# Tuning a nanobody against a Streptomyces tetratricopeptide repeat protein

The target, a tetratricopeptide repeat protein from Streptomyces tubercidicus (possibly one domain of it): CASTARLTMIATTGSCHLPGTTPHPLSRTNSLGQAKSWDTLGYTHHHLGHHTQAITCYQHAHNLFRDLGDRYHEADILTHLGDTHHAAGNARAAHDAWQHALAILTDLDHPDADTVHAKLAPHRDHAL

The starting nanobody: EVQLAESGGGLVEPGGSLRLSCAASGRTSGIGPMGWGRQAPGKQRELVATIRRSGSTDYVDSVKGRFTISRDNAKNTVYLQMNSLKPEDTAVYYCNAKVWSLKTELTDSWGQGTQVTVSS

The two are predicted to dock like this:
């Protein structure tokens, strides 16, 4: 019984997740709108010098675009997150965010990869 | 919108060589991968060589070791060096570019084609 129940649980791992937890089409549209709203709020905080708040906003936007599978906008948010970390003096976090954005853009063979690559170049603290 | 202009086609004997060129013009800033396809009489067009912005290449088996694709990103130009040509390489060769429009939409652009004939 225990072995059968365990095998059933493993074999039906997907069914152990409630059907209602899968994003609904309207829920996906709302998630895109929320991602764009977090992006805009992050931009505003960044340019006001509110780096901690901007980072939080961009982290929300990143999670939503990643979950939506919107690879270009995920990379765009990671680029903004890197820029904000850089402005905040968080050099390692800036580097990590830009590297992640570059990896996505390179996989897409997107020309914006060149712009993000330039941010990672030596002596780049004034490349912007 | 991207326009592609091929050149370098012609008639060549078996074992000979040709070099195809393709210059892109127009809205070229969105160009990602480039490549060459070919269409033999009565057959479907097939992509035979591709090259990414990084210079990373891919070829179909029938041309590996004989064809070399290269690109000049500054000139938005792609080349196909074709060596050891065989009669079965006879086809119209088309330049291809995959173009990112509006940052997020990837579309194919194709040239008008250049005839390559390998006569026995």
């Amino acid at each position: 019984c225990a072995s059968t129940a365990r095998l059933t649980m493993i074999a039906t791992t997907g069914s152990c997740h409630l059907p209602g937890t899968t994003p609904h089409p309207l829920s996906r549209t709302n998630s895109l709108g929320q991602a764009k709203s977090w992006d805009t709020l992050g931009y505003t905080h960044h340019h006001l010098g509110h780096h901690t708040q901007a980072i939080t906003c961009y982290q929300h936007a990143h999670n939503l675009f990643r979950d939506l599978g919107d690879r270009y906008h995920e990379a765009d948010i990671l680029t903004h997150l890197g820029d904000t970390h850089h402005a905040a003096g968080n050099a390692r976090a800036a580097h990590d965010a830009w590297q992640h954005a570059l990896a996505i853009l390179t996989d897409l063979d997107h020309p914006d990869a060149d712009t993000v690559h330039a941010k990672l170049a030596p002596h780049r603290d004034h490349a912007l | 919108e991207v326009q592609l202009a091929e050149s370098g086609g012609g008639l060549v004997e078996p074992g000979g060589s040709l070099r195809l060129s393709c210059a892109a013009s127009g809205r070229t800033s969105g160009i990602g991968p480039m490549g060459w396809g070919r269409q033999a009489p009565g057959k479907q067009r097939e992509l035979v060589a591709t090259i990414r912005r990084s210079g990373s290449t891919d070829y179909v088996d029938s041309v590996k070791g004989r064809f070399t694709i290269s690109r000049d990103n500054a000139k938005n130009t792609v080349y196909l060096q074709m060596n050891s040509l065989k009669p079965e390489d006879t086809a119209v060769y088309y330049c291809n570019a995959k173009v990112w429009s509006l940052k997020t939409e990837l579309t194919d652009s194709w040239g008008q084609g250049t005839q390559v004939t390998v006569s026995s």

The site centered on the target's loop residues D109 and H110, flanked by helical positions including T106, L108, P111, D112 and D114, with Y72 and H73 nearby. The nanobody met this acidic patch with all three CDRs. Numbering is sequential along each chain and follows no antibody scheme.

All structures and outcomes here were computed, and none was measured in a lab. Each mutant was built on, and compared with, the best design so far, called the template.

## 1. P33S+S101E

Binder P33 in CDR1 rested against target D109, while S101 in CDR3 had no consistent partner. When P33S+S101E was modeled, the complex was stabilized, and this mutant became the template.

The S33 backbone hydrogen-bonded to D109, and E101 made no lasting contact. Replacing proline frees a backbone NH, which may have helped, but this pair alone could not show which swap mattered.

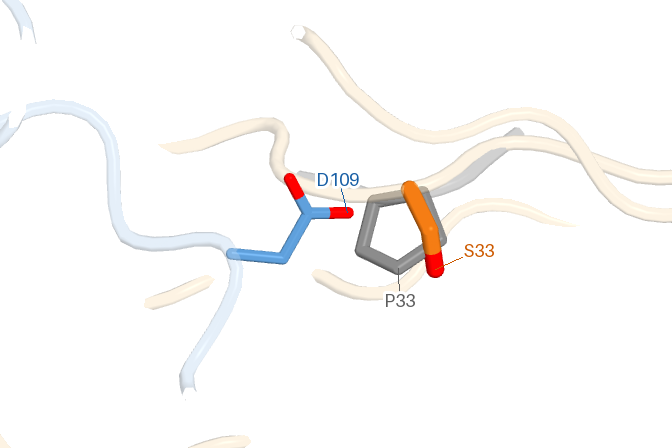
P33S beside target D109, with the old side chain gray, the new one orange and the target blue. The close-ups each come from a single predicted structure, whose polar contacts are dashed; the discussion ignores those that don't recur across predictions.

## 2. R52H

Binder R52 in CDR2 hydrogen-bonded to the target backbone at T106 and D107 and lay against D109. R52H appeared to leave predicted affinity higher, and it was carried forward.

H52 gave up those backbone bonds but stayed against D109 and hydrogen-bonded to it, while binder S33 lost its own bond to that residue. A compact polar ring may have suited D109 better than a long, flexible arginine.

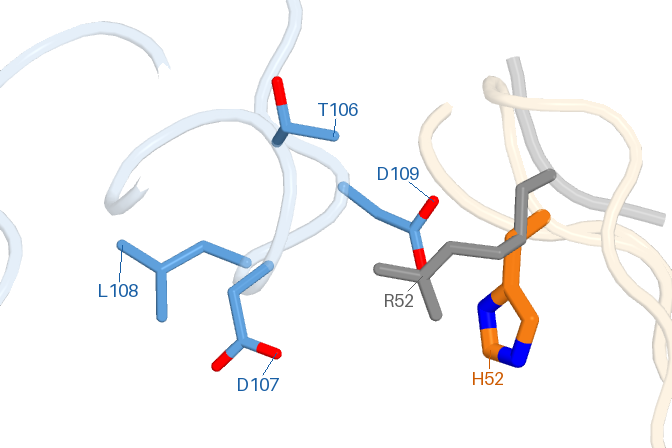
R52H with target T106, D107, L108 and D109.

## 3. S29A

Binder S29 in CDR1 only grazed target P111. The prediction for S29A was essentially no change from the template, so serine stayed.

A29 brushed P111 just as lightly, suggesting that the hydroxyl contributed little at this edge of the interface.

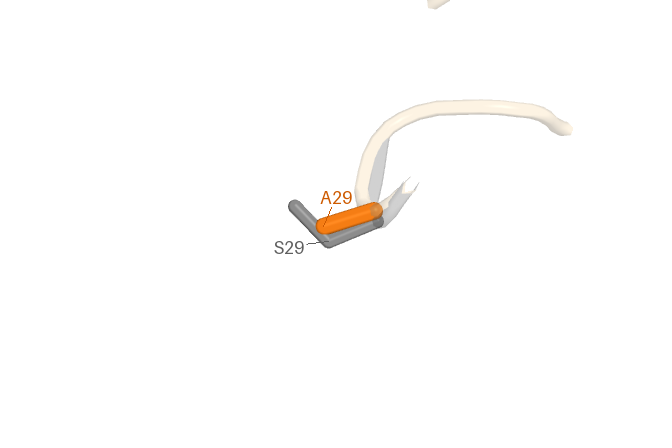
S29A, with no target residue near enough to draw.

## 4. G32L+R53L

Binder G32 in CDR1 skimmed target D109. R53 in CDR2 bonded to D109 through its backbone, leaned on D109 and P111, and formed a salt bridge with target D114. Predicted affinity following G32L+R53L fell far below the template's.

The mutant could not be placed reliably on the target. Added bulk at 32 and lost charge at 53 were both plausible causes.

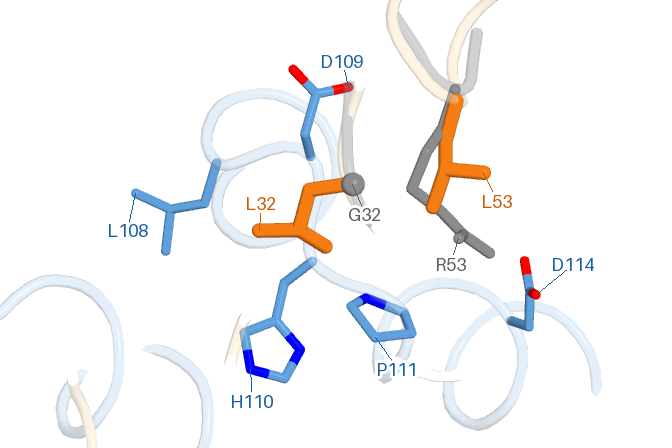
G32L+R53L laid onto the template's pose, with target L108 through P111 and D114.

## 5. S33P

Binder S33 now had only marginal contact with target D109, and this swap restored the starting proline. As far as modeled binding went, S33P was detrimental.

P33 settled against D109 again, but binder W100 lost a hydrogen bond it made to the target's L108 backbone in the template. The rigid ring may have shifted how the neighboring loop sat. This isolated a preference for serine over proline, at least alongside H52.

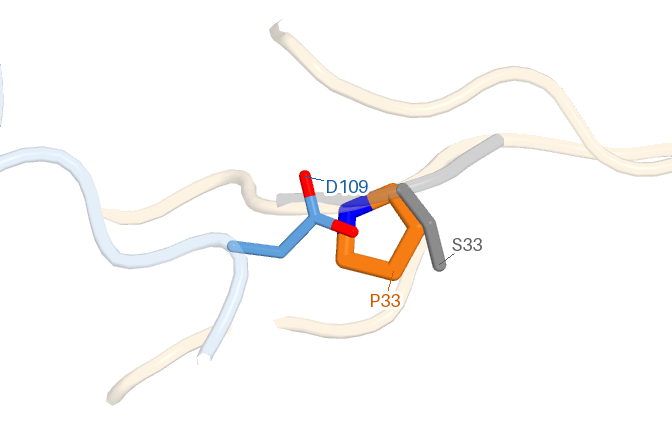
S33P next to target D109.

## 6. K103F+T104Y

In CDR3, binder K103 lay against target Y72 and D112, salt-bridged to D112 and bonded through its backbone to H110. T104 also touched Y72. When K103F+T104Y was modeled, the complex was strongly destabilized.

F103 kept the Y72 contact and the backbone bond, and Y104 reached target H73 as well as Y72, but the D112 interactions vanished. Extra aromatic surface probably could not replace the charge pair, although neither swap was tested alone.

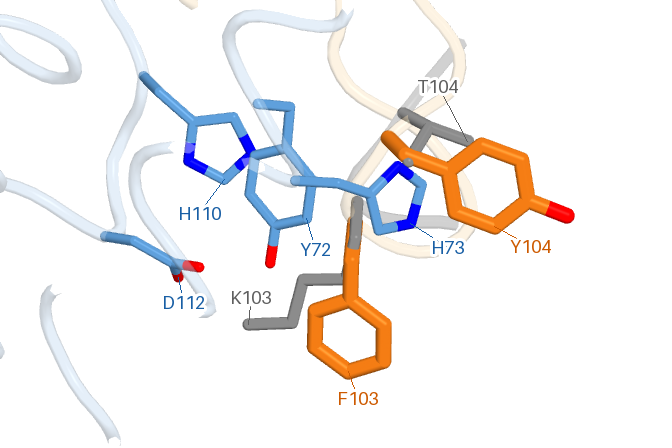
K103F+T104Y with target Y72, H73, H110 and D112.

## 7. G32L

Binder G32, in glancing contact with target D109, was this time changed alone. G32L seemed to leave computed affinity much lower.

No dependable binding pose emerged, even with R53 intact. Leucine may have been too large for the space, or the loop may have needed a backbone shape that glycine adopts more easily.

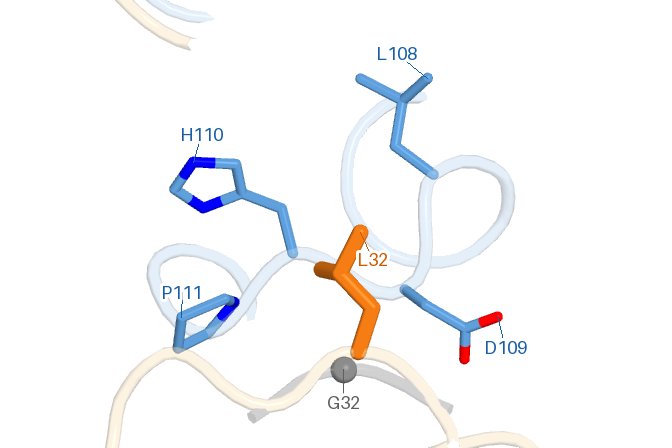
G32L laid onto the template's pose, with target L108, D109, H110 and P111.

## 8. S33P+H52R

Binder S33 brushed target D109, while H52 rested on it and hydrogen-bonded to it. Restoring both starting residues was a predicted regression from the template.

P33 lay against D109, and R52 returned to the backbone of target T106 and D107, touching D109 without bonding to it. This agreed with the single swaps, which had favored serine at 33 and histidine at 52.

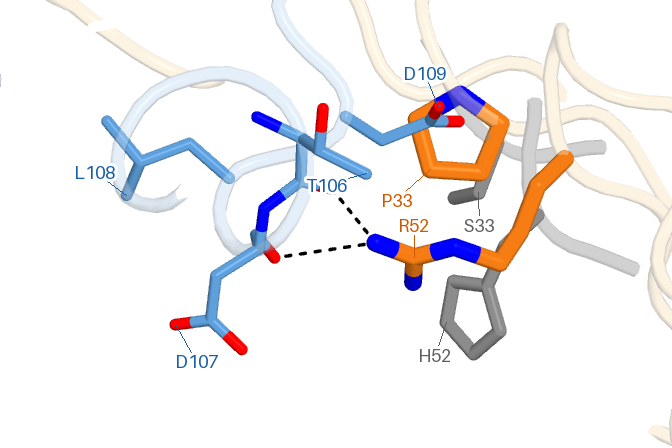
S33P+H52R with target T106 through D109.

## 9. W100Q

Binder W100 in CDR3 covered target L108, H110 and P111 and hydrogen-bonded to the backbone of L108 and D109. Following W100Q, expected affinity dropped sharply relative to the template.

The model found no convincing placement. Glutamine can donate hydrogen bonds but lacks the broad indole face, which likely seated the nanobody on this stretch.

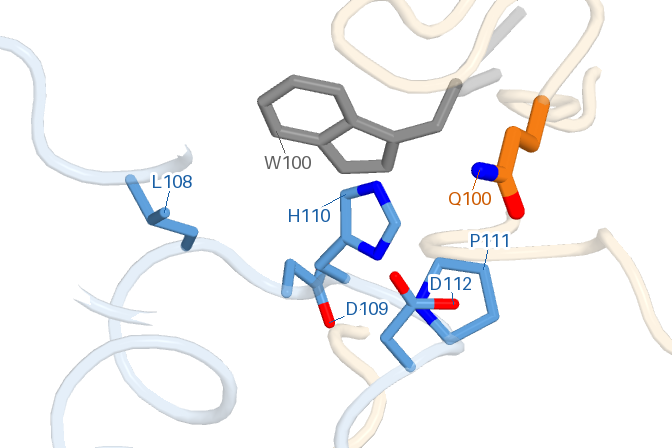
W100Q with target L108 through D112.

## 10. G32T

Binder G32, at the fringe of target D109, was given a smaller, more polar side chain than leucine. For predicted binding, G32T was severely detrimental.

The pose was too uncertain for contacts to be read. Since threonine and leucine both fared badly, limited room or backbone geometry seemed a likelier cause than polarity.

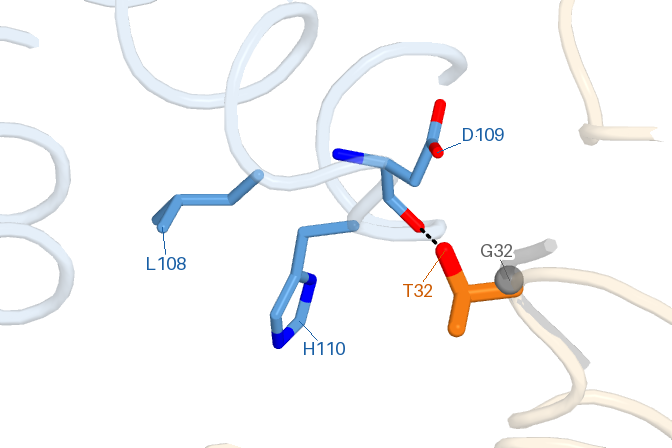
G32T with target L108, D109 and H110.

## 11. G32T+R53S

Binder G32 scarcely met target D109, whereas R53 engaged D109, P111 and the charge of D114. When G32T+R53S was modeled, the complex was greatly destabilized.

No trustworthy arrangement was found. G32T alone had already done this, so the result said little about R53S except that it provided no rescue.

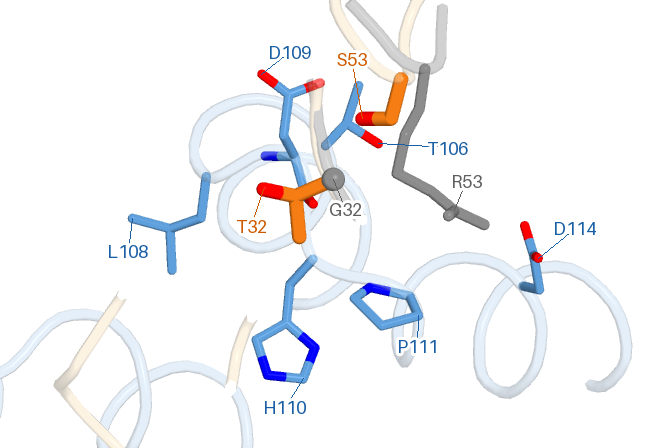
G32T+R53S laid onto the template's pose, with target T106, L108 through P111, and D114.

## 12. S33R+W100A

Binder S33 lightly touched target D109, and W100 spanned L108 through P111. S33R+W100A appeared to leave predicted affinity far lower.

The mutant had no well-defined position on the target. Losing the indole was a likely cause, given W100Q, but the effect of arginine at 33 could not be separated out.

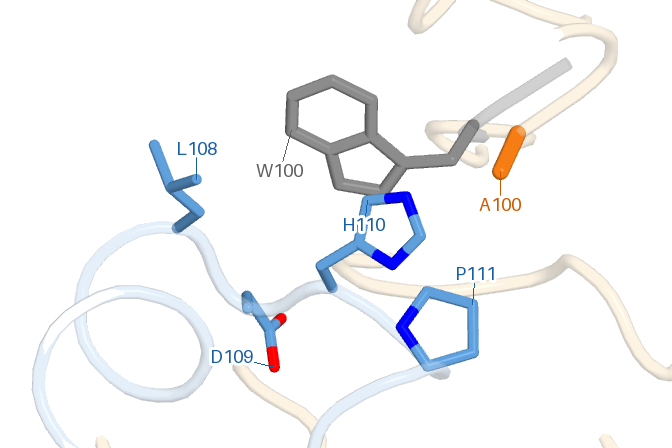
W100A with target L108, D109, H110 and P111.

## 13. H52Q

Binder H52 sat against target D109 and hydrogen-bonded to it. The computed verdict on H52Q was a step back from the template.

Q52 still touched D109 but made no hydrogen bond. Binder S33 regained its backbone bond to D109, while W100 lost its bond to target L108. Histidine's ring may have held a polar group in place better than either glutamine or arginine.

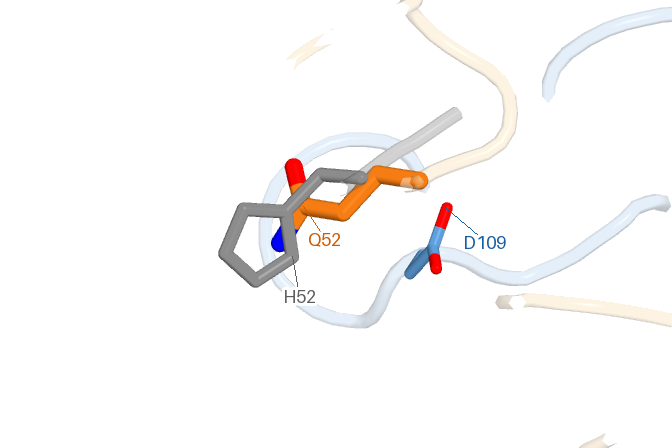
H52Q beside target D109.

## 14. R53Y

Binder R53 lay across target D109 and P111, with a backbone bond to D109 and a salt bridge to D114. With the template as reference, predicted affinity decreased following R53Y.

Y53 preserved the D109 and P111 interactions and both touched and hydrogen-bonded to D114. A neutral hydroxyl was apparently an incomplete substitute for a positive charge beside that aspartate.

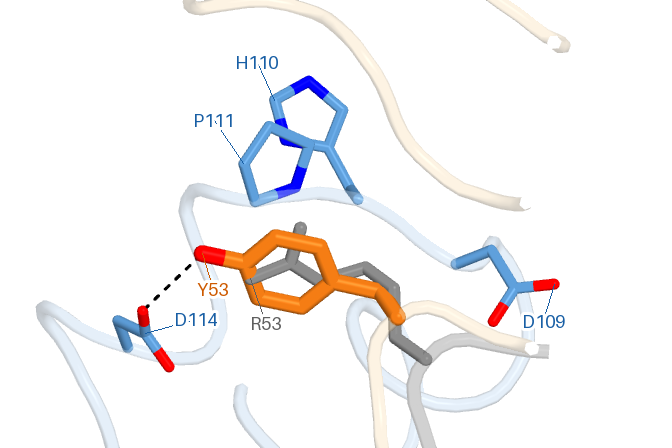
R53Y with target D109, H110, P111 and D114.

## 15. L102T

Binder L102 in CDR3 had no persistent contact with the target. As far as predicted binding went, L102T was beneficial, and it joined the template.

T102 had no steady partner either, so contacts did not explain the gain. An indirect effect on the loop carrying W100 and K103 was one possibility.

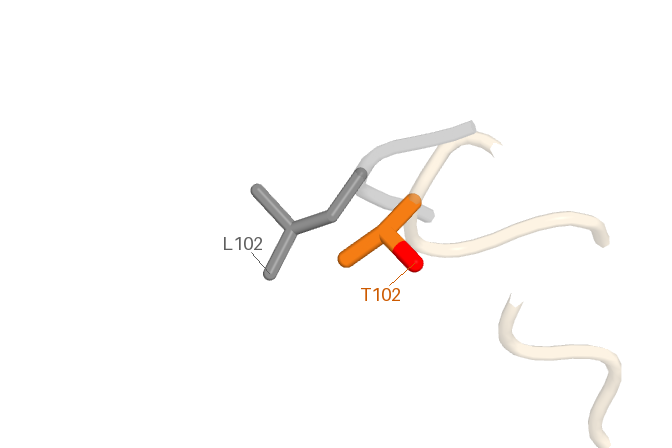
L102T, with no target residue near enough to draw.

## 16. R53Q

Binder R53 still contacted target D109 and P111 and paired with D114. When R53Q was modeled, the complex was heavily destabilized, and arginine stayed.

Q53 retained its backbone bond and contact with D109 but lost P111 and D114. Tyrosine had kept both and cost less against the previous template, suggesting that reach and contact area mattered alongside charge.

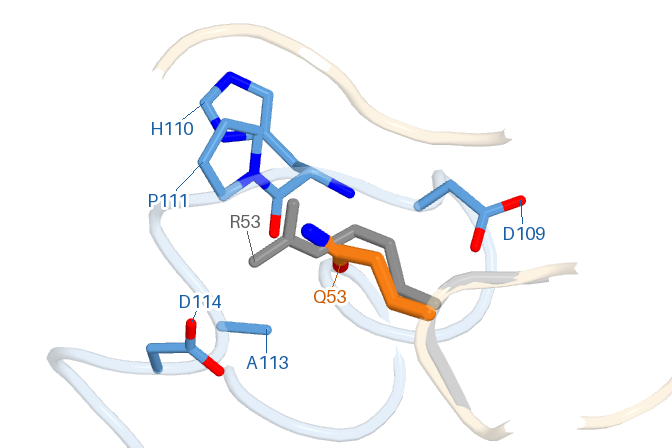
R53Q with target D109, H110, P111, A113 and D114.

## The best design and what the target favored

The best design carried P33S+R52H+S101E+L102T. It was predicted to bind far better than the starting nanobody, with moderate confidence in the modeled interface.

Its sequence: EVQLAESGGGLVEPGGSLRLSCAASGRTSGIGSMGWGRQAPGKQRELVATIHRSGSTDYVDSVKGRFTISRDNAKNTVYLQMNSLKPEDTAVYYCNAKVWETKTELTDSWGQGTQVTVSS

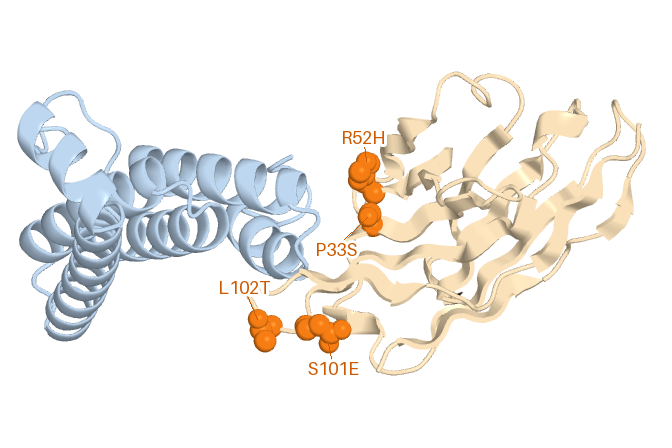
The whole final complex, with the target pale blue, the binder pale orange and side chains that differ from the start as orange spheres.

The predictions favored a binder that gripped the target's D109 and H110 loop and paired positive charges with the nearby aspartates. On the binder, that meant histidine at 52 bonding to D109, tryptophan at 100 covering L108, H110 and P111, and arginine at 53 reaching D114. Lysine at 103 paired with D112 and, together with T104, leaned on target Y72.

Around that core, the models preferred glycine at binder position 32, serine over proline at 33 and threonine over leucine at 102. Position 29 tolerated alanine, and E101 was never assessed alone. The predictions argued most strongly against adding a side chain at 32, removing the indole at 100, shortening and neutralizing R53, or trading K103 and T104 together for aromatics.